Side-chain swaps in a minibinder against a tick lipocalin

The target was putative lipocalin-5 1 from Rhipicephalinae: MSAVNGLRFLTFLQLCFLPALAQTSTEKNDVKTENTDAFEILASIPYAEAIKDTNTNSLFKCLTARRIVFDPISPSATYEWSLNAGDGQPRKHATFYFTPGATLDTATVVINSNDSTTQTAGYPYTDYTTCGIMTLDFEGHHCTLWVKNATLSVPEECHRQFTKICGEGVSLYDKSACRQLMA

The starting design was a 69-residue minibinder with three helices: MTREERKRRYIREFRRLVREYRRRIRANGGRDGYDDDVDALLYRIAKLFRKLMKDFGMTPEEILAVLRE

Predicted starting complex, target first:
């Protein structure tokens, strides 16, 4: 569509009273409900365990995230990730600071404040109760299936959505290997 | 029930939950995330805050203002 046609299209919308635009600006409660709300997700998850990911780096074996600060008003959240440091090594930790992203279903993430690293977390799926899928760039690209408790039954819909959104991925969680590390 | 009546009910519940949260945090020495009840309360507060924004068009500033009443 040419720029000239785009301009004429906007003019026609104005002549038609742009009722969708006017109604959208006066009815803020018409935010699309089909998209996730990143901060509703973060509000729902004080602790999570990553069970599948597209990132194959062993750093993420038995990955956990624990929320150490949550402000429902700003909003903002701070999570500590517990990462695999290798056989026989103590777990490594990284701090993730979440603030609102450019869209409702994203968050801006600052990682280990010293690096001034800023990334965008996306949340393409959640059921708000048992699982969520997050995209993020940190030591490679992630499409990650997070659950509140990997030892409990995970709904099959969570796995189906992971495959649909992320593809096959790899398992990050093995009960026998991870329970000692997640202590 | 009218939309305005629903909005007032949500605001009343929001105030109630925030007061309960503040009471619990004071009792716990200012820490959160250590108690399942506090985490559940934070989630309920966050849901109402976001519902007031999404369903009733309130800005964050307007929502915060109801806590000063």

The site combined a helical stretch of the target, with acidic Asp37 and Glu40 in or beside it, and a strand and loop running from Arg67 through nonpolar Phe70, Pro72 and Ile73. The binder's second helix made most of the initial contacts. All structures and binding outcomes described here were computed rather than measured. Each round applied swaps to the template, meaning the best binder design up to that point.

Round 1 tried Phe14Tyr/Lys54Arg. Binder Phe14 had rested against target Ile73, and Lys54 had formed salt bridges with target Asp37 and Glu40. Predicted affinity fell sharply, and the binder could no longer be placed reliably. A hydroxyl beside a nonpolar residue or a reshaped positive charge might have been responsible, but the two effects could not be separated.

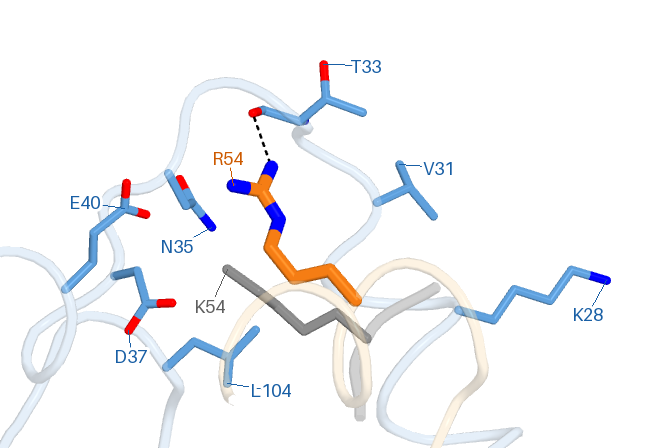
Lys54Arg, with the old side chain in gray, the new one in orange and target residues, including Asp37 and Glu40, in blue. Dashes in these pictures mark polar contacts in a single prediction; some don't hold up in repeat predictions, and the text doesn't count them.

Round 2 made Met53Gln/Arg68Gln, in the second and third helices, where neither residue had touched the target consistently. The result was a large predicted loss, with no dependable binding arrangement. The contacts did not explain it, although the methionine may have supported the binder's own fold.

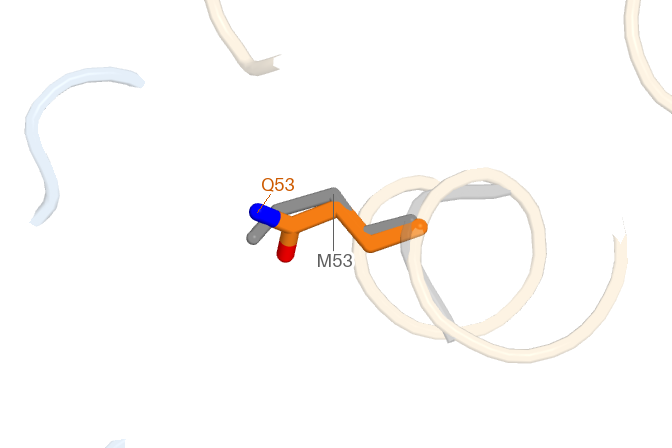
Met53Gln, overlaid on the template's pose, with no target residue near enough to draw.

Round 3 changed the second helix with Tyr43Val/Arg50Ser. The tyrosine had lain against target Ala43 and Ser44, while the arginine had touched target Asp37, Phe39 and Glu40, forming a salt bridge to the aspartate. Predicted affinity dropped steeply, and the pose became uncertain. The shorter side chains probably could not reach these partners.

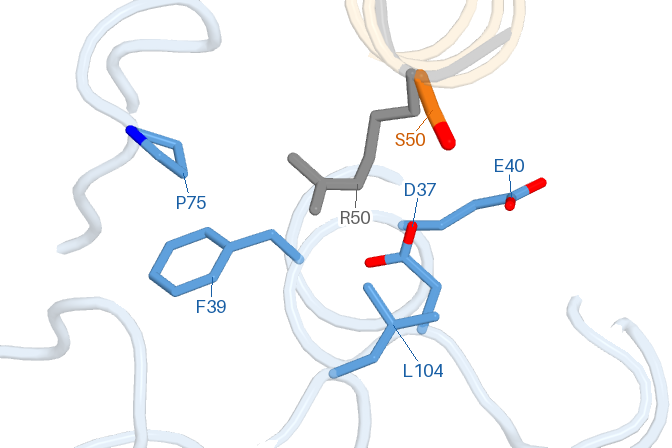
Arg50Ser, overlaid on the template's pose, with target residues including Asp37, Phe39 and Glu40.

Round 4 tested Leu42Gly/Arg68Gln. Binder Leu42, in the second helix, had pressed against target Phe70 and Pro72, whereas Arg68 had no lasting contact. Predicted affinity rose, and this variant became the template. The glycine only grazed those two residues, and the glutamine made no steady contact, but the binder shifted. Its Val18 reached target Ile73, and its Tyr21 met target Pro72 and hydrogen-bonded to the backbone of target Phe70, while binder Asp39, Lys47 and Phe49 lost some packing. Removing the leucine's bulk plausibly let the first helix approach, though neither swap was tested alone.

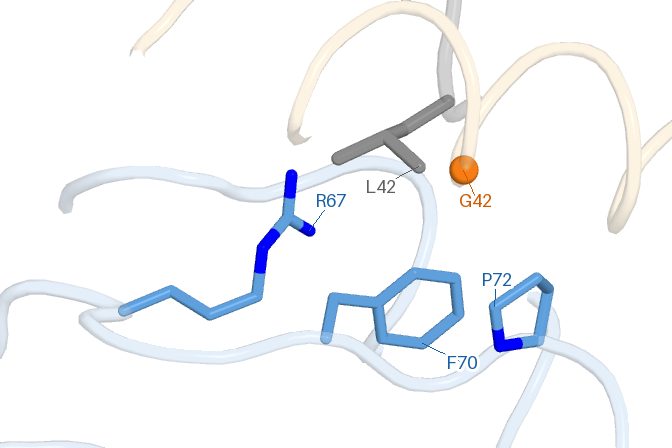
Leu42Gly beside target Arg67, Phe70 and Pro72.

Round 5 introduced Tyr21Lys/Arg50Phe, replacing the tyrosine that contacted target Phe70 and Pro72 and the arginine paired with target Asp37. A large predicted loss followed, leaving no trustworthy pose. Lysine offered no ring to lay against proline, and phenylalanine no charge to match aspartate, so either could have contributed.

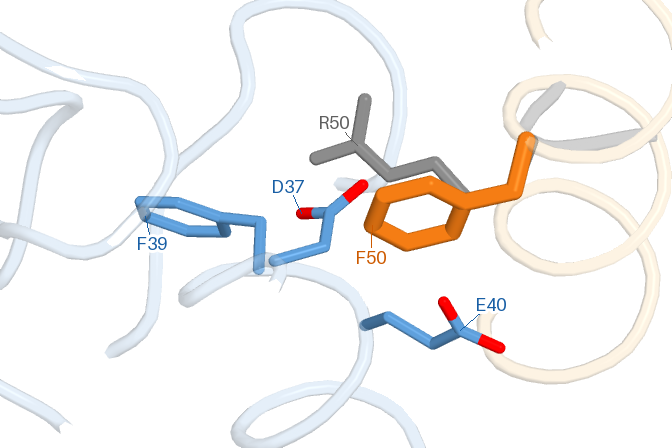
Arg50Phe, overlaid on the template's pose, near target Asp37, Phe39 and Glu40.

In round 6 the swaps were Arg23Ala/Asp39Glu. Binder Arg23, in the first helix, had no regular target partner, and Asp39, in the second, had a salt bridge to target Arg67. Predicted affinity fell. The glutamate kept that bridge, but binder Tyr34 lost its packing against target Ile68. The longer acid may have nudged the neighboring binder loop.

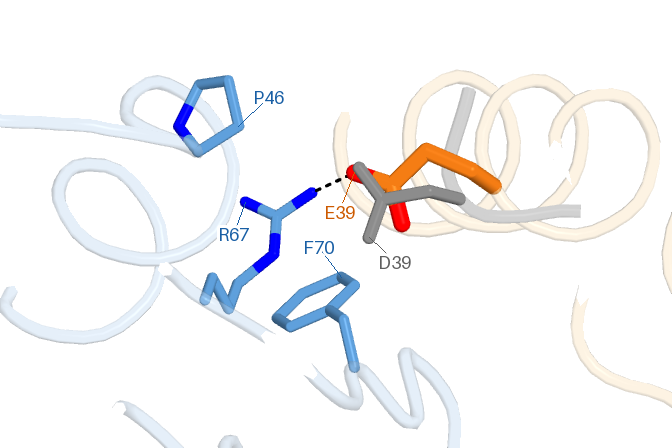
Asp39Glu with target Pro46, Arg67 and Phe70.

Round 7 combined Gly42Tyr/Pro60Phe. The glycine had brushed target Phe70 and Pro72, and the proline, in the third helix, had made no steady contact. Predicted affinity fell a long way, and the complex could not be modelled with confidence. Position 42 had accommodated leucine and glycine, but a rigid ring may have been too large. Replacing the proline could also have disturbed the fold.

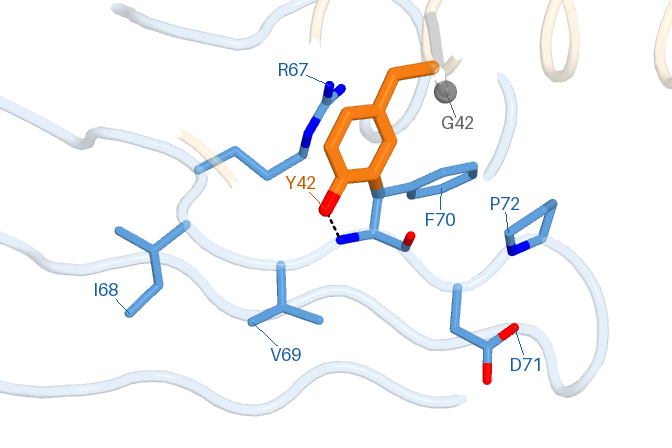
Gly42Tyr alongside the target stretch from Arg67 to Pro72.

Round 8 applied Tyr34Val/Pro60Val. From a binder loop, Tyr34 had leaned on target Ile68 and Val69 and hydrogen-bonded to the backbone of target Phe70, while binder Pro60 had no stable partner. The predicted loss was large, and no reliable pose emerged. Valine lacked the tyrosine's reach and hydroxyl, a likely cost, although the proline swap again clouded the cause.

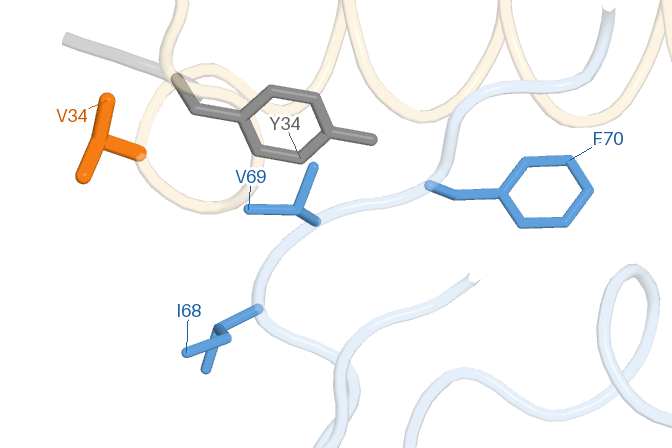
Tyr34Val, overlaid on the template's pose, with target Ile68, Val69 and Phe70.

Round 9 used Tyr34Met/Gly42Tyr, altering the same loop contact with the target strand and the glycine near target Phe70 and Pro72. Predicted affinity again fell sharply, with the binder's placement unresolved. This fitted both a need for tyrosine at binder position 34 and crowding at 42, without establishing either.

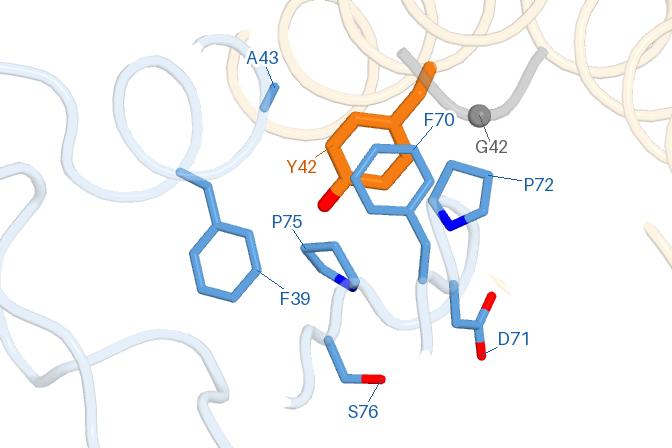
Gly42Tyr among target residues including Phe39, Phe70, Pro72 and Pro75.

Round 10 brought in Tyr21Trp/Ala46Tyr. Binder Tyr21 had contacted target Pro72 and the Phe70 backbone, and binder Ala46, in the second helix, had touched only target Phe70. The pair gave a predicted gain and was carried forward. In a shifted pose, the tryptophan gave up the backbone hydrogen bond but covered target Asp71, Pro72 and Ile73. The new tyrosine hydrogen-bonded to target Asp37 and also nestled against target Phe39, Glu40, Phe70 and Pro75. Binder Lys47 took over from Lys54 in bridging to target Glu40, and binder Tyr34 left target Ile68. Tyrosine at 46 probably filled space that alanine had left empty, though the broader tryptophan ring may have shared the credit.

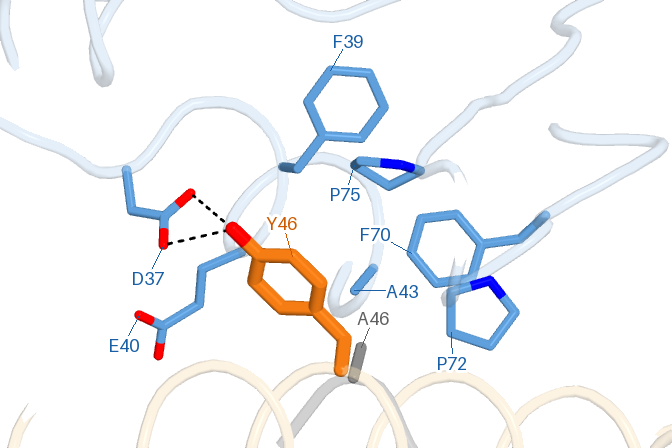
Ala46Tyr with target residues including Asp37, Phe39, Glu40, Phe70 and Pro75.

Round 11 revisited those positions with Trp21Tyr/Tyr46Ile, exchanging the ring on the target's Pro72 loop and the ring bonded to target Asp37. Predicted affinity dropped heavily. Binder Tyr21 recovered its earlier contacts, and binder Arg50 gained packing against target Asp37. The isoleucine kept much of the nonpolar packing but did not reach that aspartate. Hydrophobic bulk alone thus seemed a poor substitute for tyrosine, although losing the tryptophan may also have mattered.

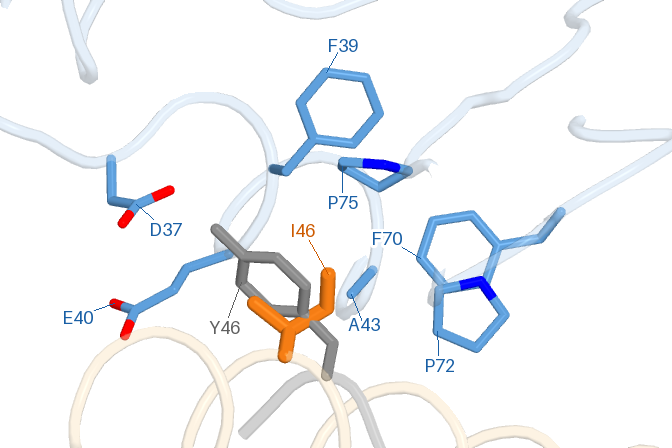
Tyr46Ile with target residues including Asp37, Phe39, Phe70 and Pro72.

Round 12 placed Ala40Glu/Phe49Tyr in the second helix. The alanine had made no consistent contact, and the phenylalanine had only skimmed target Pro72 and Ile73. Predicted affinity rose, and both swaps entered the template. Binder Tyr49 and Phe14 now packed against target Ile73, and binder Tyr46 added target Pro72. Closer packing around this loop was a plausible reason. The new glutamate found no steady target partner, but an indirect effect remained possible.

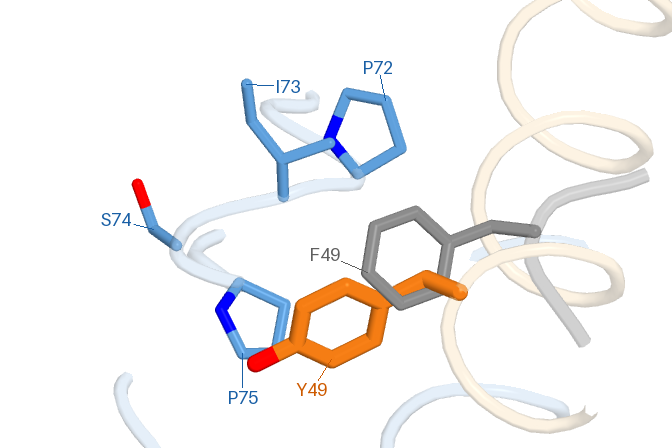
Phe49Tyr beside target Pro72, Ile73, Ser74 and Pro75.

Round 13 examined Lys47Leu/Lys54Arg. Binder Lys47 had packed against target Glu40 and formed a salt bridge with it, while binder Lys54 by then had no persistent contact. Predicted affinity was essentially unchanged, so the template stayed. Leucine kept the packing without the charge, and arginine gained no partner, suggesting that this salt bridge was dispensable.

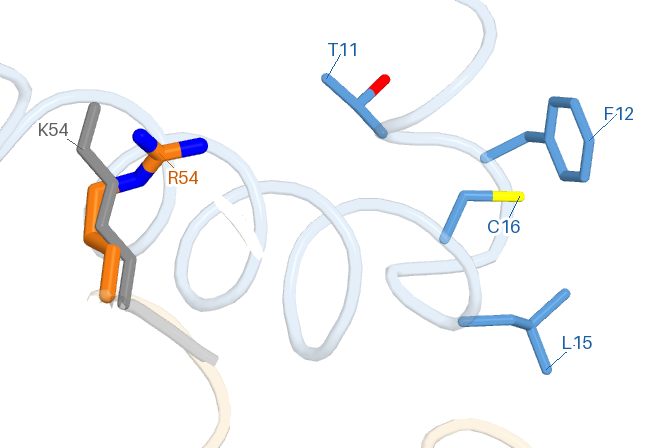
Lys54Arg with target Thr11, Phe12, Leu15 and Cys16.

Round 14 paired Asp32Leu/Lys47Leu. In the binder loop, Asp32 had formed a salt bridge with target Arg67 and a backbone-to-backbone hydrogen bond with target Ile68. It had also packed against target Val69 and Phe70 and hydrogen-bonded to their backbones. The lysine had engaged target Glu40. The outcome was a predicted loss. Binder Leu32 retained only target Val69, and binder Leu47 still touched target Glu40, while the binder's Asp39 and Tyr46 lost some packing. Since Lys47Leu had appeared tolerated in round 13, the broken polar network was the likelier cause.

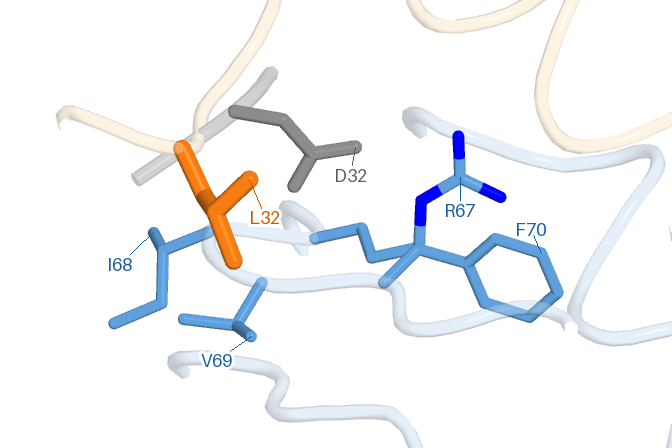
Asp32Leu against target Arg67, Ile68, Val69 and Phe70.

Round 15 made Asp32Leu/Tyr46Ile, replacing the aspartate on the target strand and the tyrosine that spanned target Asp37, Phe70 and their neighbors. Predicted affinity fell greatly. The leucine again touched only target Val69, and the isoleucine lacked the contacts with target Asp37 and Ala43. The pose shifted, adding packing for binder Trp21 and Arg50 but costing Phe14, Asp39 and Tyr43 a contact each. The steeper fall than in round 14 suggested a separate cost for removing binder Tyr46.

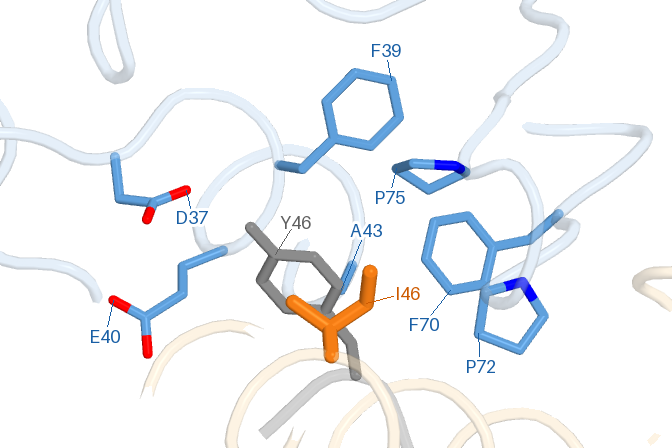
Tyr46Ile amid target residues including Asp37, Glu40, Ala43 and Phe70.

The best design was the template from round 12, with a large predicted gain over the start. It carried Tyr21Trp/Ala40Glu/Leu42Gly/Ala46Tyr/Phe49Tyr/Arg68Gln and had this sequence: MTREERKRRYIREFRRLVREWRRRIRANGGRDGYDDDVDELGYRIYKLYRKLMKDFGMTPEEILAVLQE

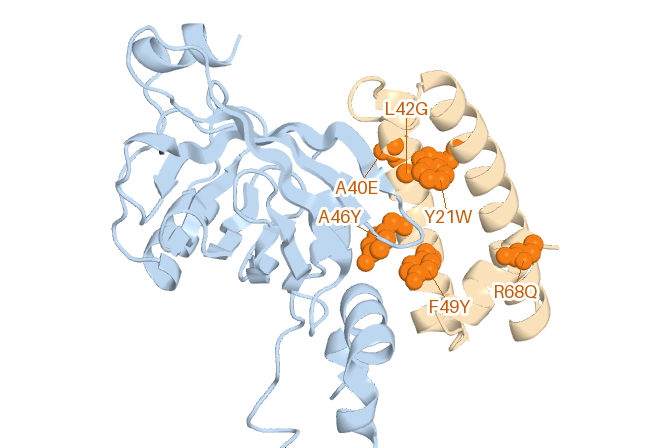
The final complex, with the target in pale blue, the binder in pale orange and side chains that differ from the start as orange spheres.

For this target, the predictions favored a binder that surrounded target Pro72 and Ile73 with aromatic and aliphatic side chains, here Phe14, Val18, Trp21, Ile45, Tyr49 and Leu64. They favored tyrosine at binder position 46, with its ring near target Phe39 and Phe70 and a hydrogen bond to target Asp37, together with very little bulk at binder position 42. Around that core, the preferred design set aspartates at 32 and 39 against target Arg67, arginine at 50 against target Asp37, and tyrosine at 43 along the target helix. The charge at binder position 47 appeared optional.

Because the swaps came in pairs, the warnings were less certain for any single position. On the binder, the predictions argued against tyrosine at 42, leucine at 32, isoleucine at 46, lysine at 21 and a longer acid at 39, and against giving up Tyr34, Tyr43 or Arg50. They also advised caution at Phe14, and even at Met53 and Pro60, whose replacement accompanied large predicted losses although neither had steadily touched the target.